# Substitutions in a minibinder against a bacterial DUF192 domain-containing protein

Target, a bacterial DUF192 domain-containing protein: MRWKVTNETRQRPLADRAEKATNFVQRFKGLMGRAELAVGEGLHIQPCNSIHTFFMRIPIDVAFLDAQGRIVKQMLALPPWRATSVYFQARSVLELPAGVLAASGTQEGDRLSFEPASQAPVSPA

Starting minibinder, 66 residues: QFYDEEPAANPKEALDIMMTRLRDEIKNGEDTPDVRAVLSALDSMEGMSAEDIKKAVEELIAELPQ

This is the structural model for those sequences.
């Protein structure tokens, strides 16, 4: 299933086809081995309050979220081969292409929402 | 949170950190066959060269289900 992620505080889209990692294997695998992460993509890891970028091939933007979807910590363009502290207020983590958080003006404290991505092709606009 | 980011200099250090975090997950109640299987696979790589660890982890990742 794919997800649309919106910064509700600023009314700015962050992703239109994010994936969710919930079971252990999905959460462990994360984005390791990926050669790219395109604009509109993302990975929401839940539960999660600490990450690493070991064995990753690309940098990413990171948002640690509390249970209400509020950003308690963000990291911009986190490079491969890093590990973060544990953020005990965090309940999940959103990983995005590097640059997305800055381009959207997203800041710590902003509230994000997750909704199922729109499916079918659309009526003419 | 007192520490923000801790770089790992090479695959050997990354392996140690990953194994420590998995052991902590087991200790804190996430003790499942999947966690144990991954931890066991990583543990079998102890003592390998950094280059061989990197290759072995990449193979493990490729074999894990989506």
């Amino acid at each position: 299933m794919r997800w649309k992620v919106t910064n509700e505080t600023r009314q700015r889209p962050l992703a239109d086809r994010a994936e969710k990692a919930t079971n252990f294997v999905q959460r462990f695998k994360g984005l390791m081995g990926r050669a790219e992460l395109a604009v509109g993509e993302g990975l929401h890891i839940q539960p999660c309050n600490s990450i690493h970028t070991f064995f990753m091939r690309i940098p990413i933007d990171v948002a640690f979220l509390d249970a209400q979807g509020r950003i308690v910590k963000q990291m911009l363009a986190l490079p491969p081969w890093r590990a973060t502290s544990v953020y005990f207020q965090a309940r999940s983590v959103l990983e995005l292409p590097a640059g997305v958080l800055a381009a959207s003006g997203t800041q710590e404290g902003d509230r994000l929402s997750f909704e199922p991505a729109s499916q079918a092709p659309v009526s003419p606009a | 949170q007192f520490y923000d980011e801790e770089p790992a200099a090479n695959p050997k250090e990354a392996l140690d950190i990953m194994m420590t975090r998995l052991r902590d997950e087991i200790k804190n109640g996430e003790d499942t066959p999947d966690v144990r299987a991954v931890l066991s696979a990583l543990d079998s790589m102890e003592g390998m060269s950094a280059e061989d660890i990197k290759k072995a982890v990449e193979e493990l990742i490729a074999e894990l289900p989506q």

The site on the target comprised a helix bearing F24, V25, R27, F28 and K29, loops presenting M32, H52, F54, F55 and W81, and a strand running through R82, A83 and T84. The binder met it with three helices and an extended N-terminal segment.

All structures and binding effects here were computed, and would need confirming by experiment. Each trial modified the baseline, meaning the best design up to that point.

## Trial 1: Y3T/A14I

Relative to the starting baseline, Y3T/A14I greatly weakened the predicted association. Binder I14 met target F54, F55 and W81 as alanine had, but binder P11 lost target W81 and binder M18 lost target H52 and F54. Position 3 stayed peripheral, so the likelier cause was isoleucine wedging its neighbours away from the target.

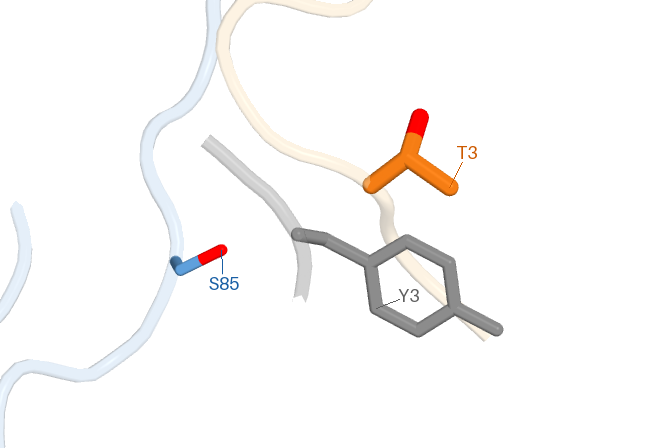
Y3T near target S85, with the old side chain gray, the new one orange and the target blue. The close-ups each come from a single predicted structure, whose polar contacts are dashed; only those that persist from model to model count as bonds in the text.

## Trial 2: I17Y/V38Y

The modelled interaction of the I17Y/V38Y variant lost much strength against the baseline. In helix 1, Y17 added target H52, while in helix 2, Y38 traded target F24 and F28 for V25. Binder M18 lost target H52 and F54, and binder R21 lost its hydrogen bond to target S50, suggesting that the added bulk disturbed the fit.

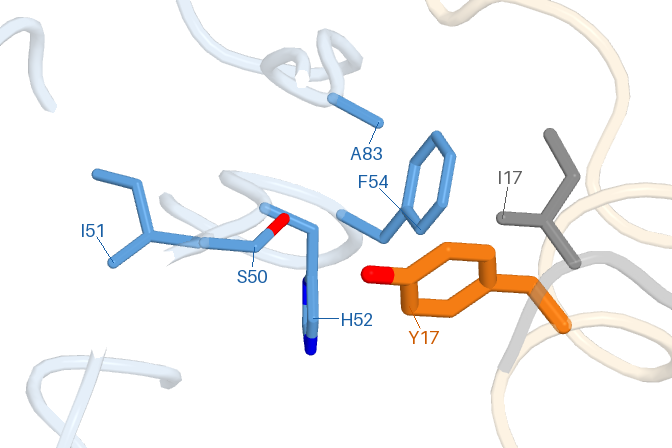
I17Y with target S50, I51, H52, F54 and A83.

## Trial 3: E5I/E25Q

For E5I/E25Q, the computed verdict was an improved binder. On the binder's strand, E5 had only grazed target A83 and T84, whereas I5 nestled against target M75, L78 and R82. Binder residue 25 remained marginal, so the new hydrophobic packing was the more plausible explanation. Both substitutions entered the baseline.

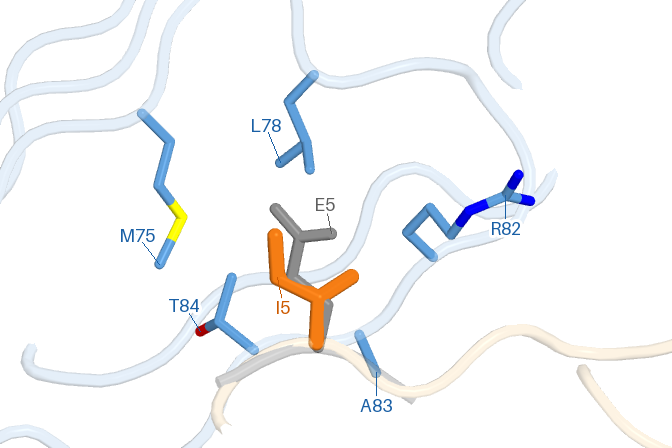
E5I among target M75, L78, R82, A83 and T84.

## Trial 4: D4Y/L64F

Computationally, the binder carrying D4Y/L64F bound far less favorably than the baseline. Y4 gave up the hydrogen bonds that aspartate had made with target S85 and Y87. In the C-terminal loop, F64 added target K29, but binder I61 lost that residue and binder P65 lost target V25. Either end could have been responsible.

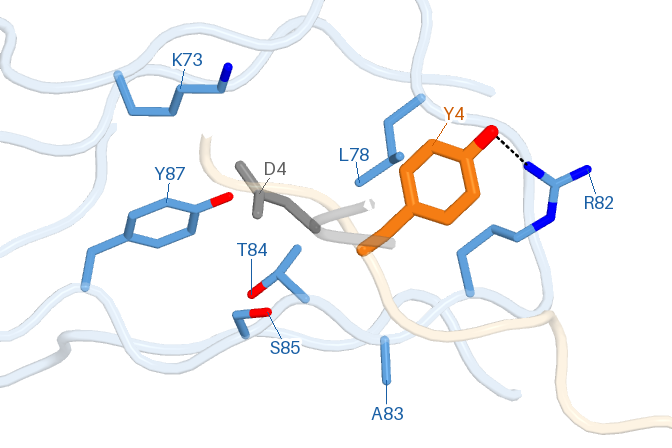
D4Y with nearby target residues, including A83, T84, S85 and Y87.

## Trial 5: I61R/L64I

Relative to the baseline, I61R/L64I sharply weakened the predicted association. In helix 3, R61 formed hydrogen bonds with target K29 and M32 but left F28. Binder I64 gained target K29, while binder P65 lost target V25. The new polar contacts apparently did not repay placing a long, charged side chain beside a hydrophobic patch.

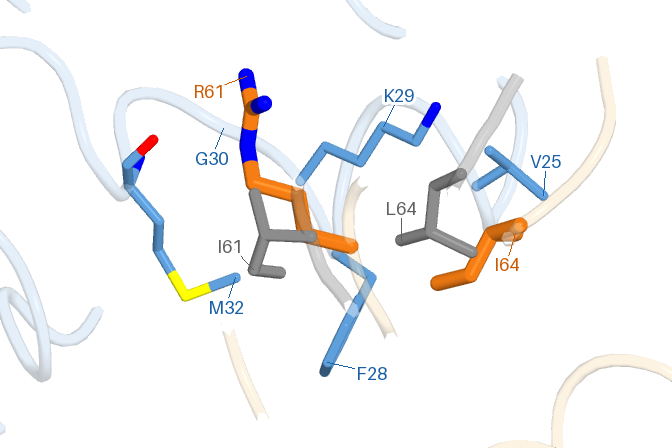
I61R and L64I beside target V25, F28, K29, G30 and M32.

## Trial 6: D4E/A8P

The modelled interaction of D4E/A8P kept about the strength of the baseline, which was retained. E4 exchanged target S85 and Y87 for a salt bridge to K73. P8, lacking a backbone NH, shifted to target R82, while binder A9 took over its contact with target F54 and backbone hydrogen bond to W81. These replacements may have offset the losses.

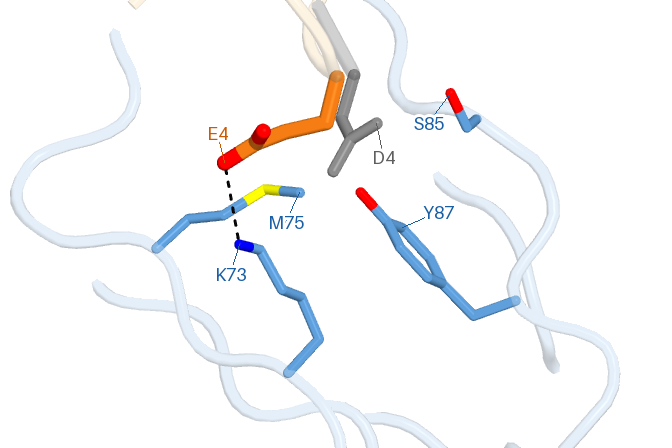
D4E with target K73, M75, S85 and Y87.

## Trial 7: E6M/A14G

The computed verdict on E6M/A14G was a severely impaired binder. M6 preserved the backbone pairing with target A83. G14, however, lost alanine's close fit against target F54, F55 and W81, and binder R21 lost its hydrogen bond to the target T84 backbone. Glycine probably left a cavity and may have loosened helix 1.

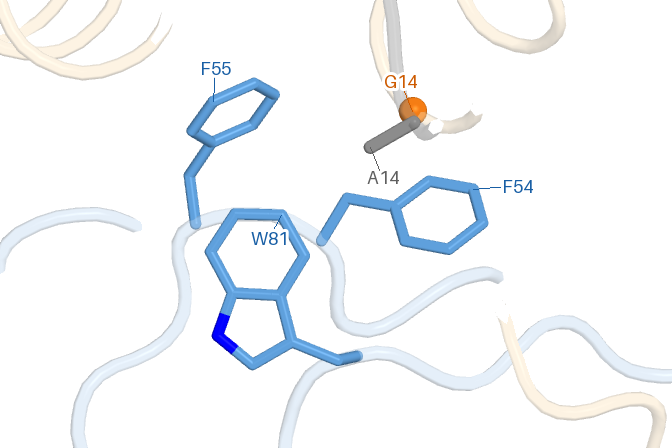
A14G facing target F54, F55 and W81.

## Trial 8: D4N/P65Y

The binder carrying D4N/P65Y was predicted to bind much less favorably than the baseline. N4, similar in size to aspartate but neutral, made no lasting contact. Near the C-terminus, Y65 left target V25 for K29 and the M32 backbone. Binder R21 also lost target S50, and binder I61 lost target K29, so the damage seemed widely spread.

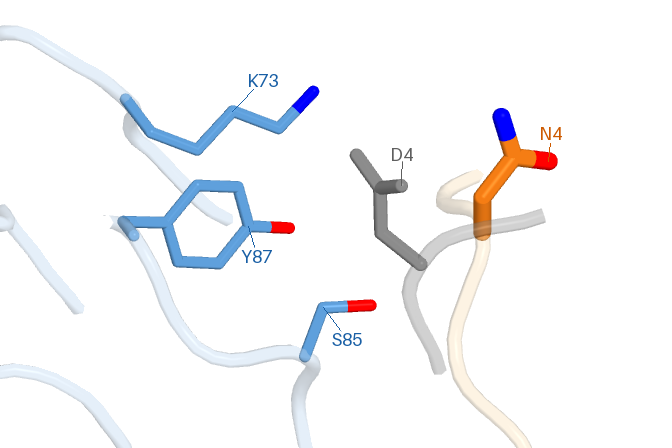
D4N near target K73, S85 and Y87.

## Trial 9: Q25R/E30L

Relative to the baseline, Q25R/E30L weakened the predicted association. Binder R25 brought a positive charge near target R27, while L30 removed the binder loop's salt bridge to the same arginine. Both changes plausibly worsened the local electrostatics.

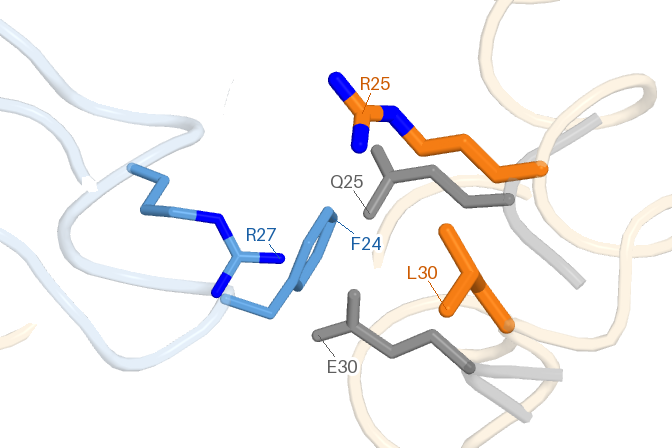
Q25R and E30L beside target F24 and R27.

## Trial 10: E6Y/I61V

The modelled interaction of E6Y/I61V gained strength over the baseline. Y6 kept the backbone hydrogen bond to target A83 and also rested against that residue. The smaller V61 relinquished target F28, retained K29 and M32, and made a backbone hydrogen bond to K29. Either substitution could have helped, and both were carried forward.

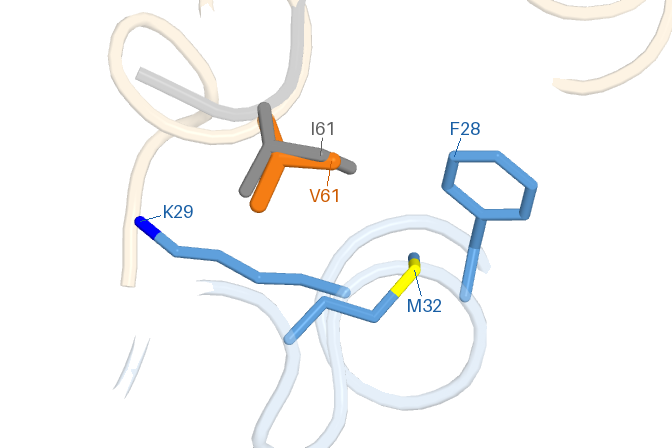
I61V with target F28, K29 and M32.

## Trial 11: L22M/D34E

For L22M/D34E, the predicted verdict was an impaired binder. M22 in helix 1 reached target F28 as well as F24, but E34 in helix 2 lost aspartate's close contact with target F24 and V25. That loss, or the cost of ordering more flexible side chains, may have outweighed the gain.

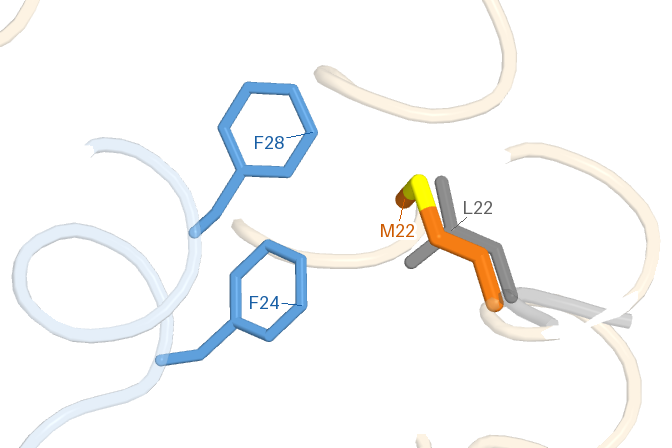
L22M beside target F24 and F28.

## Trial 12: I53M/K54I

Computationally, I53M/K54I bound comparably to the baseline and was not adopted. Binder residue 53 still only brushed target F55, and I54 lay against target F55 and W81 as lysine had, suggesting that this contact needed no charge. A salt bridge appeared between binder E58 and target R57 without evident net benefit.

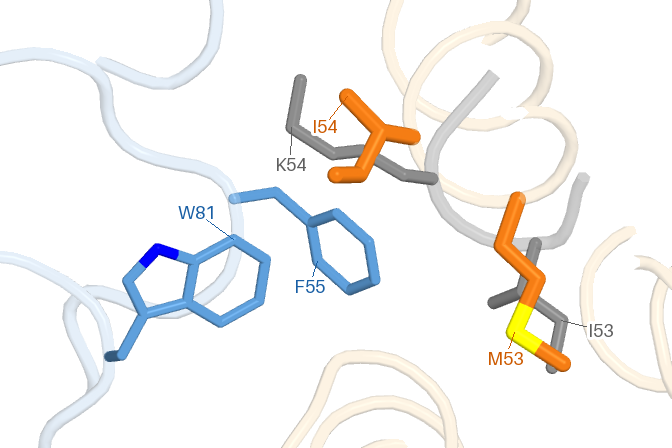
I53M and K54I near target F55 and W81.

## Trial 13: A14E/M18H

Relative to the baseline, A14E/M18H greatly weakened the predicted association. E14 lost target F55 and W81, and H18 lost target F28 and F55. The binder shifted, bringing its L15 onto the aromatic patch and loosening its N-terminal contacts. Charged or polar groups appeared poorly suited to this nonpolar centre.

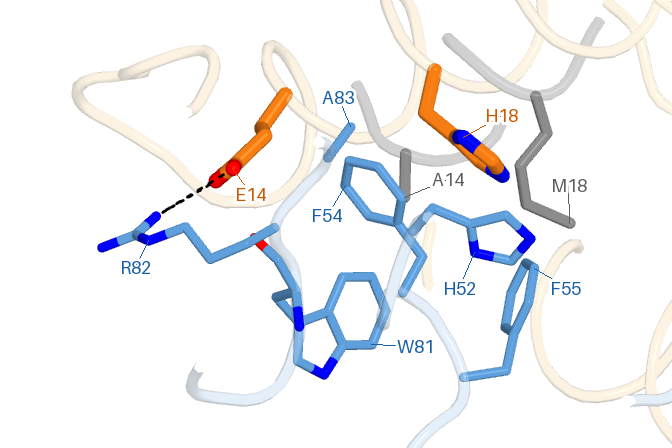
A14E and M18H near target H52, F54, F55 and W81, with the old binder laid onto the new pose.

## Trial 14: P7K/V35A

The modelled interaction of P7K/V35A was stronger than that of the baseline. K7 stayed against target R82 despite their like charges, and A35 still met target F24. Binder E30 and I53 gained target F24 and F55 respectively, though binder D4 lost packing with target Y87. A smaller residue 35 or a proline-free strand may have allowed closer seating. Both substitutions were kept.

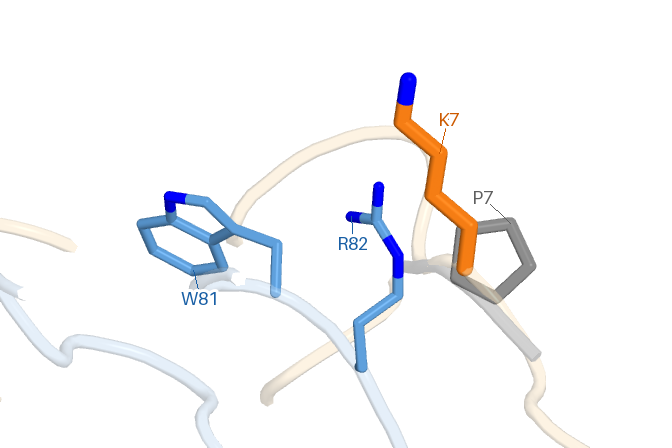
P7K beside target W81 and R82.

## Trial 15: Y3F/V38I

The computed verdict on Y3F/V38I was an equivalent binder, so the baseline stood. Neither aromatic residue at binder position 3 engaged the target consistently. I38 preserved valine's contacts with target F24 and F28, which seemed to leave room for a slightly larger aliphatic group.

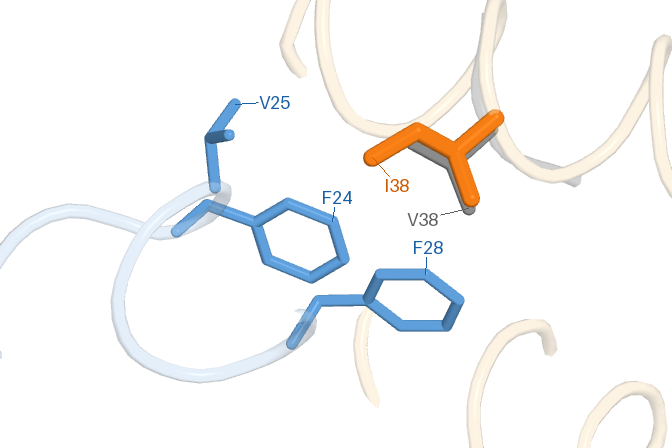
V38I with target F24, V25 and F28.

## Trial 16: I5M/V57W

Computationally, I5M/V57W bound far less favorably than the baseline. M5 retained target L78 but lost M75, R82 and T84. In helix 3, W57 reached beyond target F55 to F28 and M32, while binder M18 and I53 both lost target F55. Poorer strand packing and crowding by tryptophan were both plausible causes.

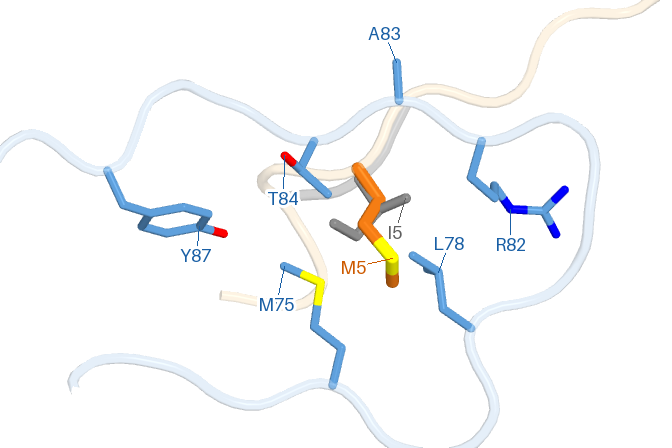
I5M among target M75, L78, R82, A83, T84 and Y87.

## Trial 17: V38I/K54H

V38I/K54H did not appreciably alter the predicted association, and the baseline stayed. I38 again met target F24 and F28, while H54 maintained lysine's contacts with target F55 and W81. Both binder positions appeared tolerant of these replacements.

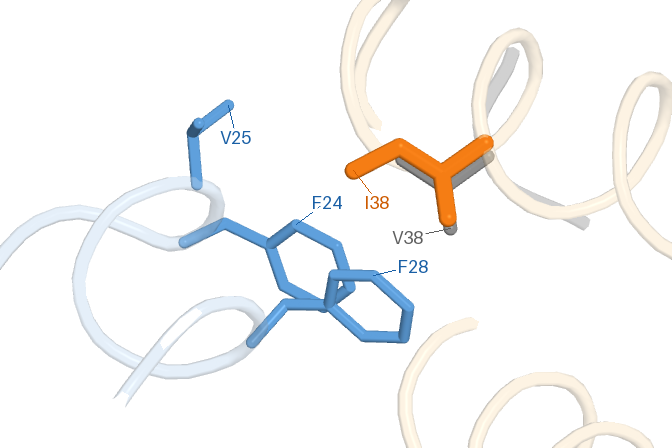
V38I facing target F24, V25 and F28.

## Trial 18: Y6I/A8Y

The modelled interaction of Y6I/A8Y lost strength against the baseline. Both backbone hydrogen bonds persisted, from I6 to target A83 and from Y8 to target W81, and Y8 touched target A83 in addition to F54. The contacts did not explain the decline.

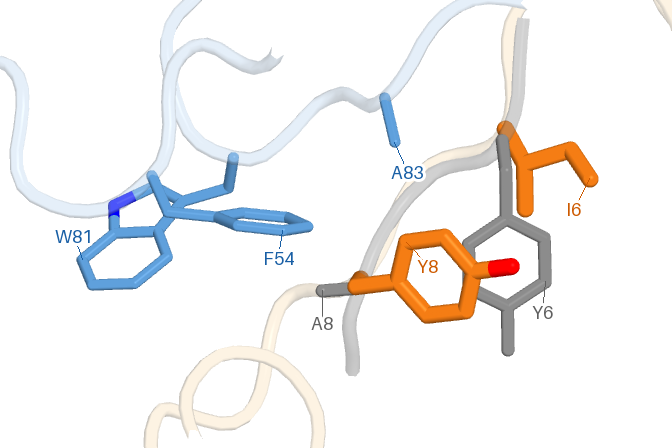
Y6I and A8Y with target F54, W81 and A83.

## The resulting design

The best design came from trial 14 and carried E5I/E6Y/P7K/E25Q/V35A/I61V. It was predicted to bind far better than the starting minibinder.

Final sequence: QFYDIYKAANPKEALDIMMTRLRDQIKNGEDTPDARAVLSALDSMEGMSAEDIKKAVEELVAELPQ

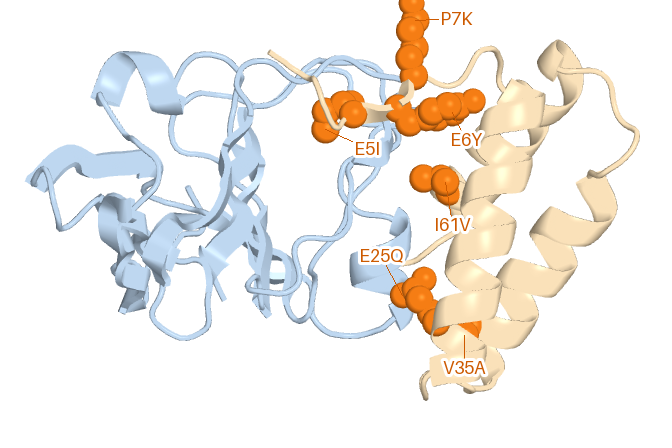
The final complex, with the target pale blue, the binder pale orange and the side chains differing from the start as orange spheres.

## What the target wanted

The predictions favored a closely fitted hydrophobic centre, although paired substitutions made each positional preference an inference. Binder A14 supplied a small methyl group against target F54, F55 and W81, and binder M18 spanned target F28, H52, F54 and F55. Modest aliphatic residues surrounded them on the binder: I17, L22, A35, valine or isoleucine at 38, V57, V61 and L64.

Along the target's strand, the models favored a branched hydrophobic residue at binder position 5 and backbone pairing with target A83 and W81. Acidic residues suited binder position 4, near target K73 and Y87, and position 30, opposite target R27. Binder R21 added hydrogen bonds to target S50, I51 and T84.

The predictions argued against glycine, extra bulk or charge at binder position 14, histidine at 18, large aromatics at 17, 38, 57, 64 or 65, and arginine at 25 or 61. Larger side chains often gained contacts of their own while their neighbours lost them, so the favored residues were those that fitted without displacing the rest of the interface.